# Editing a minibinder against a sigma-70 region 4 domain protein

The site posed a problem of mixed chemistry. Its helices and an adjoining loop placed aromatic and aliphatic side chains among charges of both signs, so a binder had to cover nonpolar surface without stranding a charge away from water. The target was an RNA polymerase sigma-70 region 4 domain-containing protein, and the binder was a helical minibinder of 66 residues. All structures and outcomes here came from computation, not from experiment.

Target sequence: MTRWSHDVPRWPSGLRDDTPLPYAAWRVLDLVDGKRTLAQIAAHLDLAQEDVERALEQAQSWLGRALRREQPVTEAVLDNVTQALVSVVGPIGEFLIDDALDQVGEGATLSALLGAVAPELDEAHLHQFVRQLRTRRLA

Starting binder sequence: SEEEKERLAREAMRMFADLLPDPDVYAIKLDRYRRMARALVDAGVTDPEEIADRMVELEEEYVRSQ

A model of the two together, with the target as the first chain:
Amino acid sequence: MTRWSHDVPRWPSGLRDDTPLPYAAWRVLDLVDGKRTLAQIAAHLDLAQEDVERALEQAQSWLGRALRREQPVTEAVLDNVTQALVSVVGPIGEFLIDDALDQVGEGATLSALLGAVAPELDEAHLHQFVRQLRTRRLA
Amino acid sequence: SEEEKERLAREAMRMFADLLPDPDVYAIKLDRYRRMARALVDAGVTDPEEIADRMVELEEEYVRSQ
Repeated sequence: MTRWSHDVPRWPSGLRDDTPLPYAAWRVLDLVDGKRTLAQIAAHLDLAQEDVERALEQAQSWLGRALRREQPVTEAVLDNVTQALVSVVGPIGEFLIDDALDQVGEGATLSALLGAVAPELDEAHLHQFVRQLRTRRLA
Repeated sequence: SEEEKERLAREAMRMFADLLPDPDVYAIKLDRYRRMARALVDAGVTDPEEIADRMVELEEEYVRSQ
């Protein structure tokens, strides 16, 4: 990928307004119109061009994760997500996953599964679970 | 129209996400927030910024009640 000041970034395929991205990434993406260069975006935001490039790279990484979450949960992913939850709440995590699967059904996306689990966790456990998912590169 | 309601809900979602510091938490609750935004649109709220502000209030109340 070219990183020269004249490079004109494009809106990533599959990006939606509600895609979960860091705030810094959205600030940059809001200025991506297929006409503005990286240097122009950086100038508008009063950022170094390197920071704009980093934000776009982060956006691609987060978008990839978001798109994968919309795929059906595989057995391997399910096992690892269960282990992540058990590490936070103990063995009851297995029951919470089973209950969530019953709620969302066979073939559910990872996004749907996690959305069914989240209401069963208090905020402290939810934040710990989210950190475990990130650390294990699961979501 | 259904298309306009979907657009309003998505616009509100992005405004709501800007008010949350952690995109991982936003992502795990995404379906809940989508339903919340759409319910407000269906109830007749047409200002995306107002929808997002109400979503913050509802989420704070929900968290407090946990």

In the starting model, binder helix 1 lay against the target's Asp17, Asp18, Tyr23 and Trp26, while helix 2 reached from the target's Pro20 and Trp62 across to its Leu126 and Val130. Each mutant was made from the best design so far, called the reference, and compared with it. All edits were in the binder.

## E6A, P23Y, V25I and R34H

The predicted consequence of E6A, P23Y, V25I and R34H for complex formation was a gain. Binder Ile25 kept valine's contact with target His127 and also reached Leu126 and Val130. The new tyrosine at binder position 23 lay against target Pro22 and Trp62 but gave up Leu21. R34H removed a salt bridge to target Asp18 along with a close approach to the like-charged Arg16, and position 6 made no lasting contact in either form.

Wider nonpolar packing or reduced repulsion may have helped, but no edit was isolated. All four entered the reference.

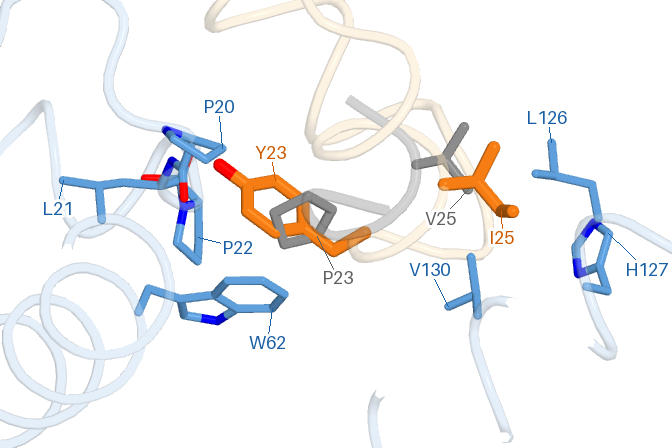
P23Y and V25I near target Pro22, Trp62, Leu126, His127 and Val130, with old side chains in gray, new ones in orange and target residues in blue. Dashes in these pictures mark polar contacts in a single prediction; the discussion ignores those that don't recur across predictions.

## D22N, I25N and Y26I

Following D22N, I25N and Y26I, the complex showed severely impaired binding in the prediction. In the reference, binder Ile25 had rested on target Leu126, His127 and Val130, binder Tyr26 had covered target Pro20, and binder Asp22 had grazed target His127. The mutant could not be placed reliably, so its contacts were unknown. A polar amide on the largely nonpolar patch facing position 25 was one plausible cause.

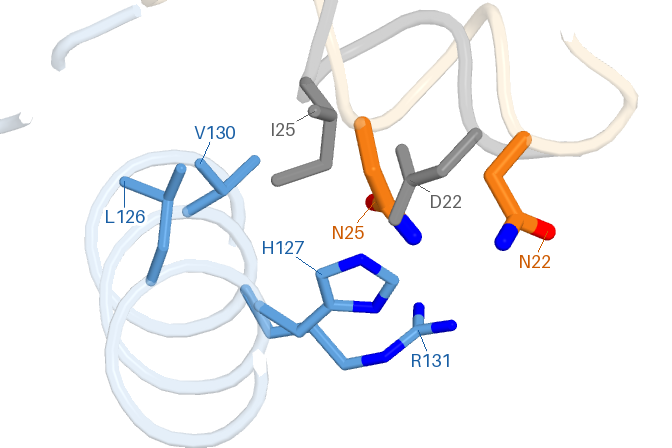
I25N and D22N beside target Leu126, His127, Val130 and Arg131.

## Y23I, A27D and I28H

What Y23I, A27D and I28H produced was much weaker predicted binding, with no dependable bound arrangement. Binder Ile28 had sat among target Leu114, Ala118, Leu126, Phe129 and Val130, a hydrophobic cluster likely to suit a polar imidazole poorly. A27D also put a charge where a methyl group had met target Pro20, and Y23I took a ring away from target Pro22 and Trp62. Any of these could have contributed.

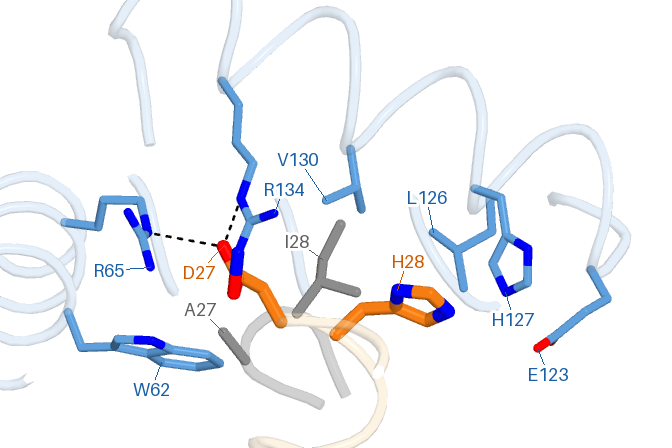
I28H and A27D with target Trp62, Arg65, Leu126, Val130 and Arg134.

## D24H

Computed binding to the target after D24H was sharply reduced. Binder Asp24, on helix 2, had formed salt bridges with target Arg65 and Arg134 while touching Trp62 and Val130. Histidine is bulkier and mostly neutral, and with it the model found no convincing complex. This single edit suggested that the arginines needed a carboxylate partner.

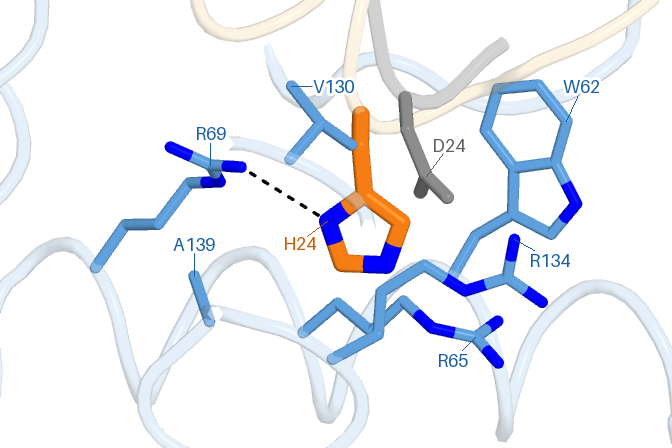
D24H among target Trp62, Arg65, Arg69, Val130 and Arg134.

## D22I, I25V and V63L

Per the model, D22I, I25V and V63L greatly impaired recognition of the target, leaving the binder's position uncertain. I25V only restored the starting residue. V63L enlarged a helix 3 side chain that lay against target Glu123, and D22I replaced a loop aspartate near target His127. Aspartate just ahead of a helix often stabilizes its first turn, which isoleucine cannot do, but the old contacts alone did not explain so large a loss.

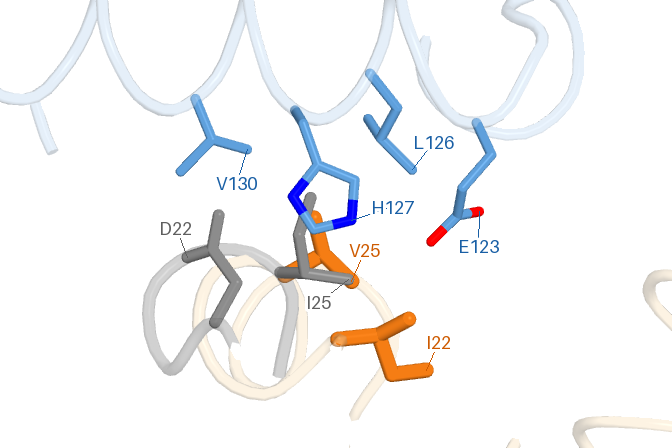
I25V and D22I near target Glu123, Leu126, His127 and Val130.

## L30P

For L30P, the modelled effect on complex formation was a large loss, and no trustworthy pose emerged. Binder Leu30 had only brushed target Asp18, so little direct contact was at stake. Proline lacks the amide hydrogen needed within a helix, and it probably distorted helix 2, which carried much of the interface.

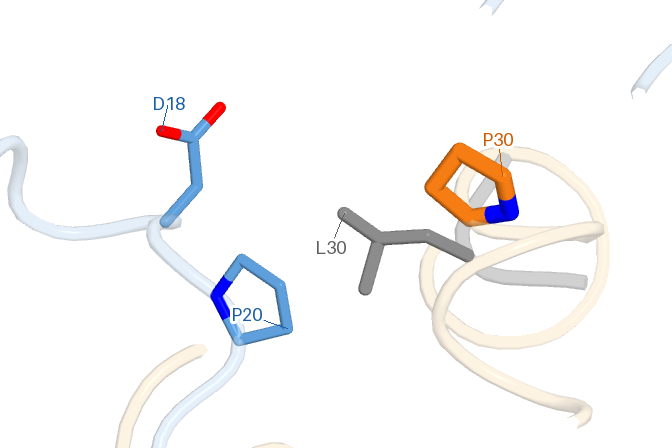
L30P beside target Asp18 and Pro20.

## L30Q

Following L30Q, predicted binding was essentially unchanged. Binder Gln30 made a hydrogen bond to the backbone of target Asp18, which leucine had scarcely reached. Meanwhile, binder Ile28 lost contact with target Ala118, Leu126 and Phe129. The polar gain and the packing loss may have cancelled, and the reference kept its leucine.

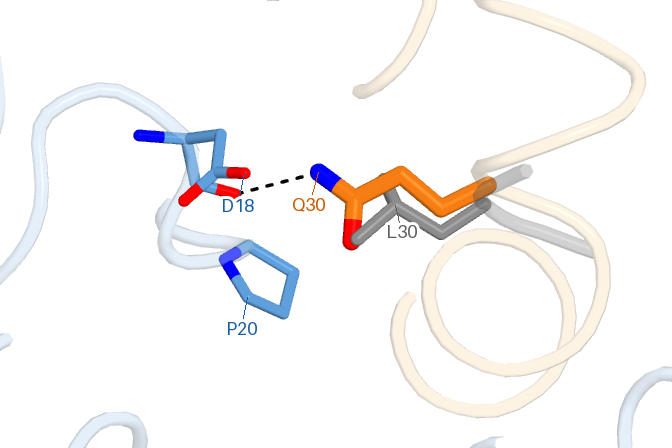
L30Q beside target Asp18 and Pro20.

## R14N, M15Y, Y23S and V63K

Together, R14N, M15Y, Y23S and V63K produced far weaker computed binding and no credible placement. Binder Arg14 had lain along target Tyr23 and Trp26 and paired with Asp30, a combination beyond a short, neutral asparagine. Y23S removed the binder's ring from target Pro22 and Trp62, M15Y added bulk near target Tyr23, and V63K put a charge beside target Glu123. The lost arginine was a reasonable suspect, although its share could not be separated.

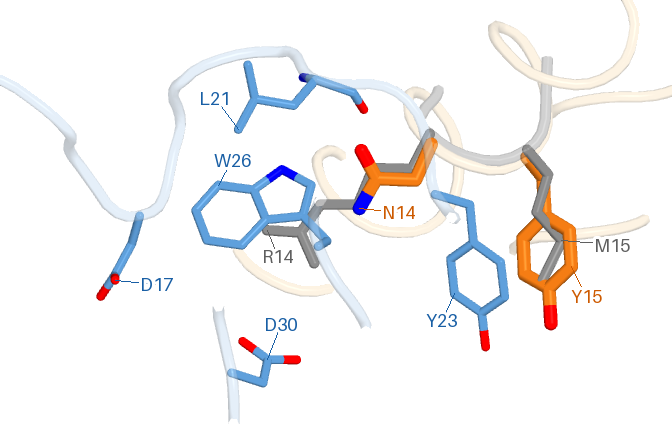
R14N and M15Y with target Asp17, Leu21, Tyr23, Trp26 and Asp30.

## A17F

Binding to the target after A17F was predicted to improve. Binder Ala17, on helix 1, had made only glancing contact with target Leu21, whereas phenylalanine settled against Pro20, Leu21, Pro22 and Trp62. The ring appeared to fill a nonpolar recess that a methyl group had left open.

Nearby contacts shifted too: binder Glu11 met target Tyr23, the binder's own Tyr23 left target Pro22 and gained Arg65, and binder Ala27 left target Pro20. This mutant became the reference.

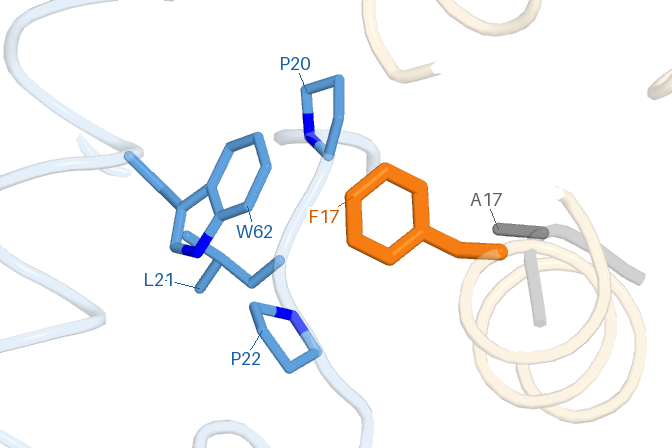
A17F with target Pro20, Leu21, Pro22 and Trp62.

## K29E

According to the model, K29E severely impaired recognition of the target. Binder Lys29 had formed a salt bridge with target Glu123 and laid its side chain against Leu126. The mutant gave no reliable complex to inspect, but reversing the charge presumably turned attraction into repulsion at a spot that binder Glu59 had already approached in the starting design.

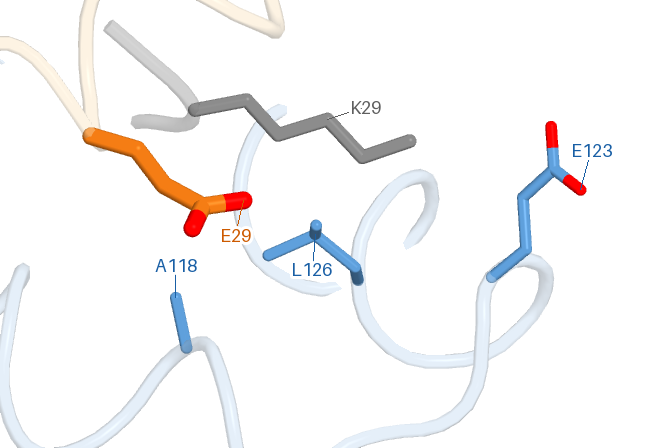
K29E near target Ala118, Glu123 and Leu126.

## Y23P, I25V and V45I

The computed consequence of Y23P, I25V and V45I was a gain in binding. The first two edits restored starting residues and reduced direct packing. Binder Pro23 kept target Trp62 but not Pro20 or Arg65, and binder Val25 kept target His127 but not Val130. Loop position 45 stayed off the interface. Binder Asp22 exchanged a salt bridge with target Arg134 for a hydrogen bond to His127, and binder Asp24 lost a salt bridge to target Arg69.

These contacts did not readily explain the gain, though proline often suits the first turn of a helix. All three edits were carried forward.

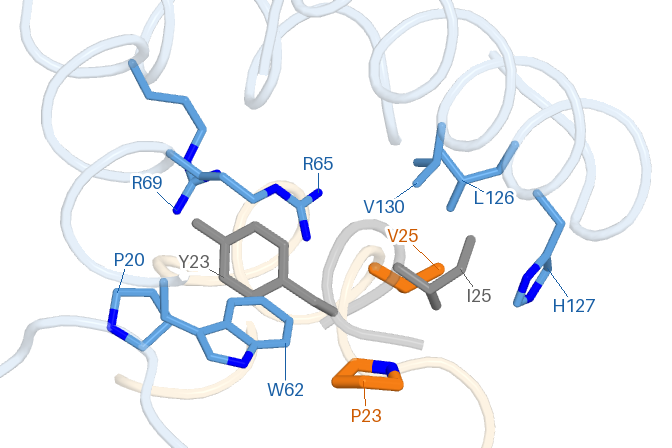
Y23P and I25V with target Pro20, Trp62, Arg65, His127 and Val130.

## D22R, D24E and I28V

Following D22R, D24E and I28V, the modelled complex showed greatly impaired binding. Binder Arg22 preserved the hydrogen bond to target His127. Binder Glu24 touched target Trp62 and Arg134 but no longer formed salt bridges with Arg65 and Arg134, and the smaller binder Val28 held target Leu114 and Val130 while losing Ala118. The reach of the acid at position 24 may have mattered as well as its charge, although the accompanying edits left that unproven.

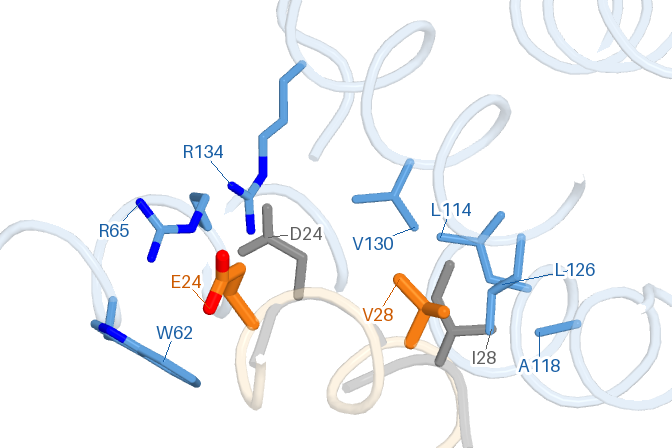
I28V and D24E among target Trp62, Arg65, Leu114, Ala118, Val130 and Arg134.

## V63K

What V63K produced was practically unaltered predicted binding. Binder Lys63 kept valine's contact with target Glu123 and added a salt bridge, but binder Lys29 lost its own bridge to that glutamate. One lysine seemed simply to replace the other, and the edit was not kept.

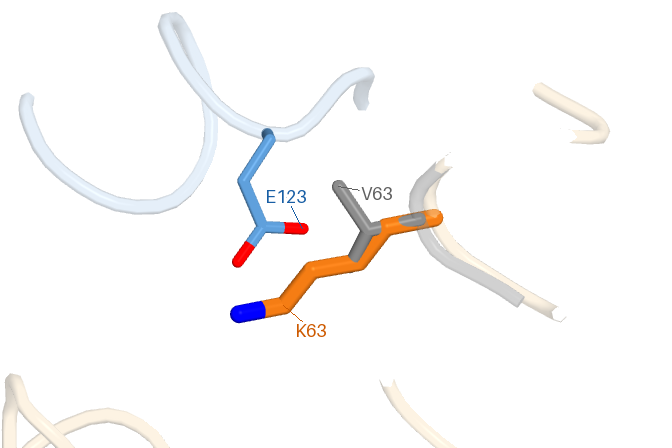
V63K beside target Glu123.

## F17Y

Expected binding after F17Y was strongly reduced. Binder Tyr17 still lay against target Pro20, Leu21 and Pro22, but the contact with Trp62 was gone. The only chemical addition was a hydroxyl, so the recess probably lacked either the room or the hydrogen-bonding partner to accommodate it.

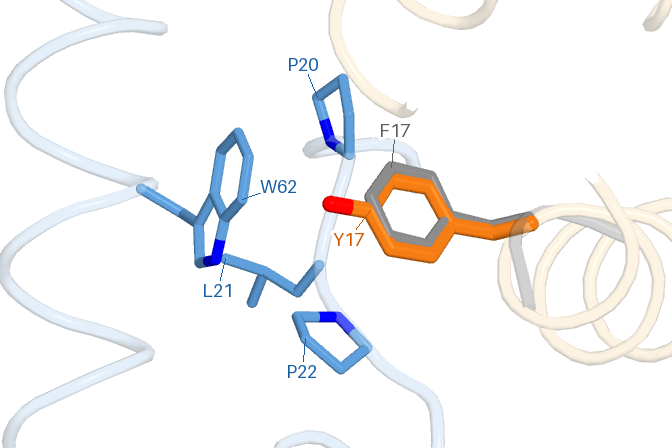
F17Y with target Pro20, Leu21, Pro22 and Trp62.

## F17M, V25T, Y26A and V63R

Per the model, F17M, V25T, Y26A and V63R weakened recognition of the target by a wide margin. Binder Met17 only skimmed target Pro20, Leu21 and Trp62, and binder Ala26 lost tyrosine's hold on target Pro20. Binder Thr25 gained a hydrogen bond to target His127 and contact with Leu126, while binder Arg63 stayed against target Glu123. Removing both rings from the target's loop plausibly outweighed the additions.

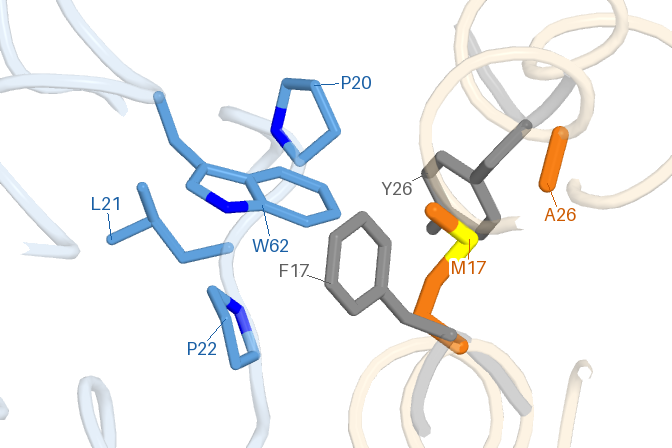
F17M and Y26A near target Pro20, Leu21, Pro22 and Trp62.

## L30Q in the Phe17 background

The predicted consequence of L30Q on this reference was a gain in complex formation. Binder Leu30 had no lasting target contact, and glutamine again formed a hydrogen bond to the backbone of target Asp18. Binder Val25 picked up target Val130, while binder Asp24 shifted its packing from that valine to target Arg134.

This time binder Ile28 lost nothing, which may explain why a previously neutral edit now helped. Gln30 joined the reference.

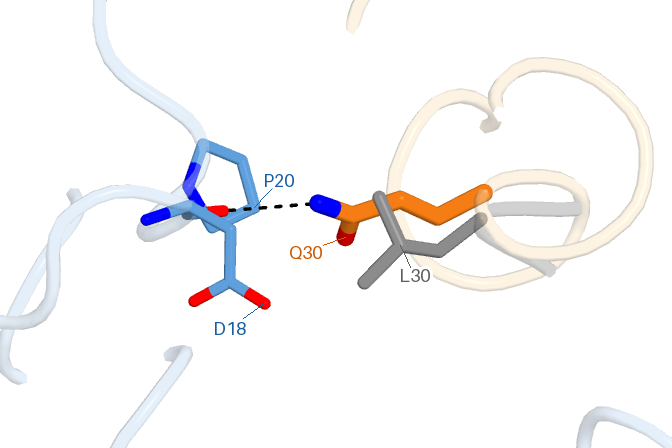
L30Q with target Asp18 and Pro20.

## F17A

Following F17A, computed binding was heavily impaired. Binder Ala17 made no persistent contact where the ring had met target Pro20, Leu21, Pro22 and Trp62, and binder Ile28 slipped from target Ala118. New contacts, including a hydrogen bond from binder Gln66 to the backbone of target Glu123, did not compensate. The reversal supported the earlier reading that this recess needed filling.

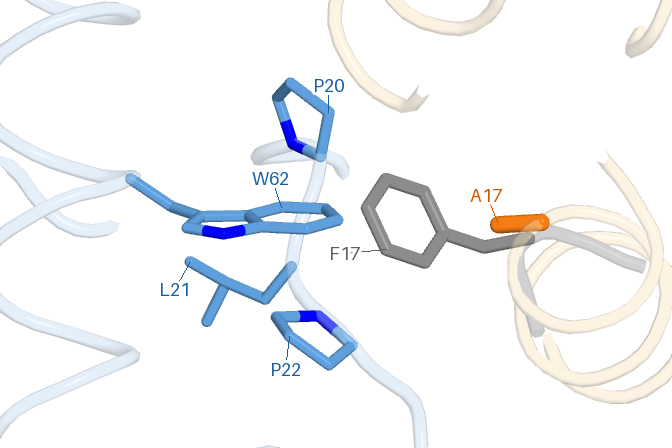
F17A with target Pro20, Leu21, Pro22 and Trp62.

## L8I

L8I produced about the same predicted binding as the reference. Neither leucine nor isoleucine at this helix 1 position engaged the target, consistent with a conservative swap away from the interface. The edit was not retained.

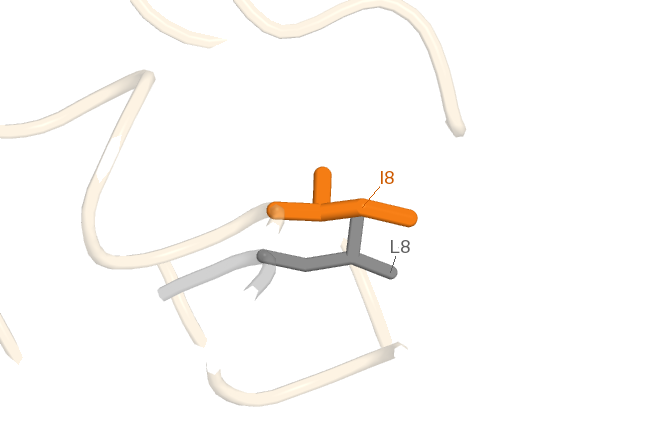
L8I, with no target residue close enough to be drawn.

## The final design

The best design overall was the L30Q mutant made in the Phe17 background, and it was predicted to bind far better than the start. It carried E6A, A17F, L30Q, R34H and V45I, of which only A17F and L30Q had been tested alone.

Final binder sequence: SEEEKARLAREAMRMFFDLLPDPDVYAIKQDRYHRMARALVDAGITDPEEIADRMVELEEEYVRSQ

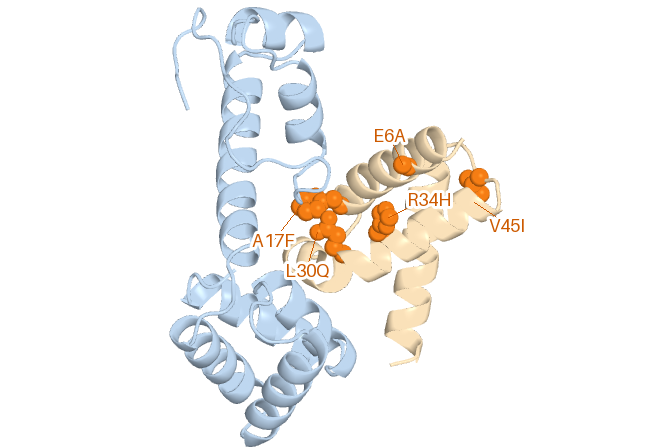
The whole final complex, with the target in pale blue, the binder in pale orange and side chains that differ from the start as orange spheres.

## What this target wanted from a binder

The predictions favored nonpolar anchors flanked by matched charges. Binder position 17 did best with phenylalanine against target Pro20, Leu21, Pro22 and Trp62. Binder Ile28 occupied the hydrophobic cluster around target Leu114 and Val130, binder Tyr26 covered target Pro20, and binder Arg14 spanned target Tyr23, Trp26 and Asp30. Support for those three was less direct, because they were only changed alongside other residues.

Among polar groups, the predictions favored aspartate at binder position 24 facing target Arg65 and Arg134, and lysine at position 29 facing target Glu123. Glutamine at position 30 reached the backbone of target Asp18, with a benefit that depended on the surrounding sequence.

They argued against shrinking or hydroxylating the ring at position 17, removing the acid at 24, reversing the charge at 29, and placing proline in the middle of helix 2, although proline was accepted at its start. A second lysine competing for target Glu123 brought no predicted advantage.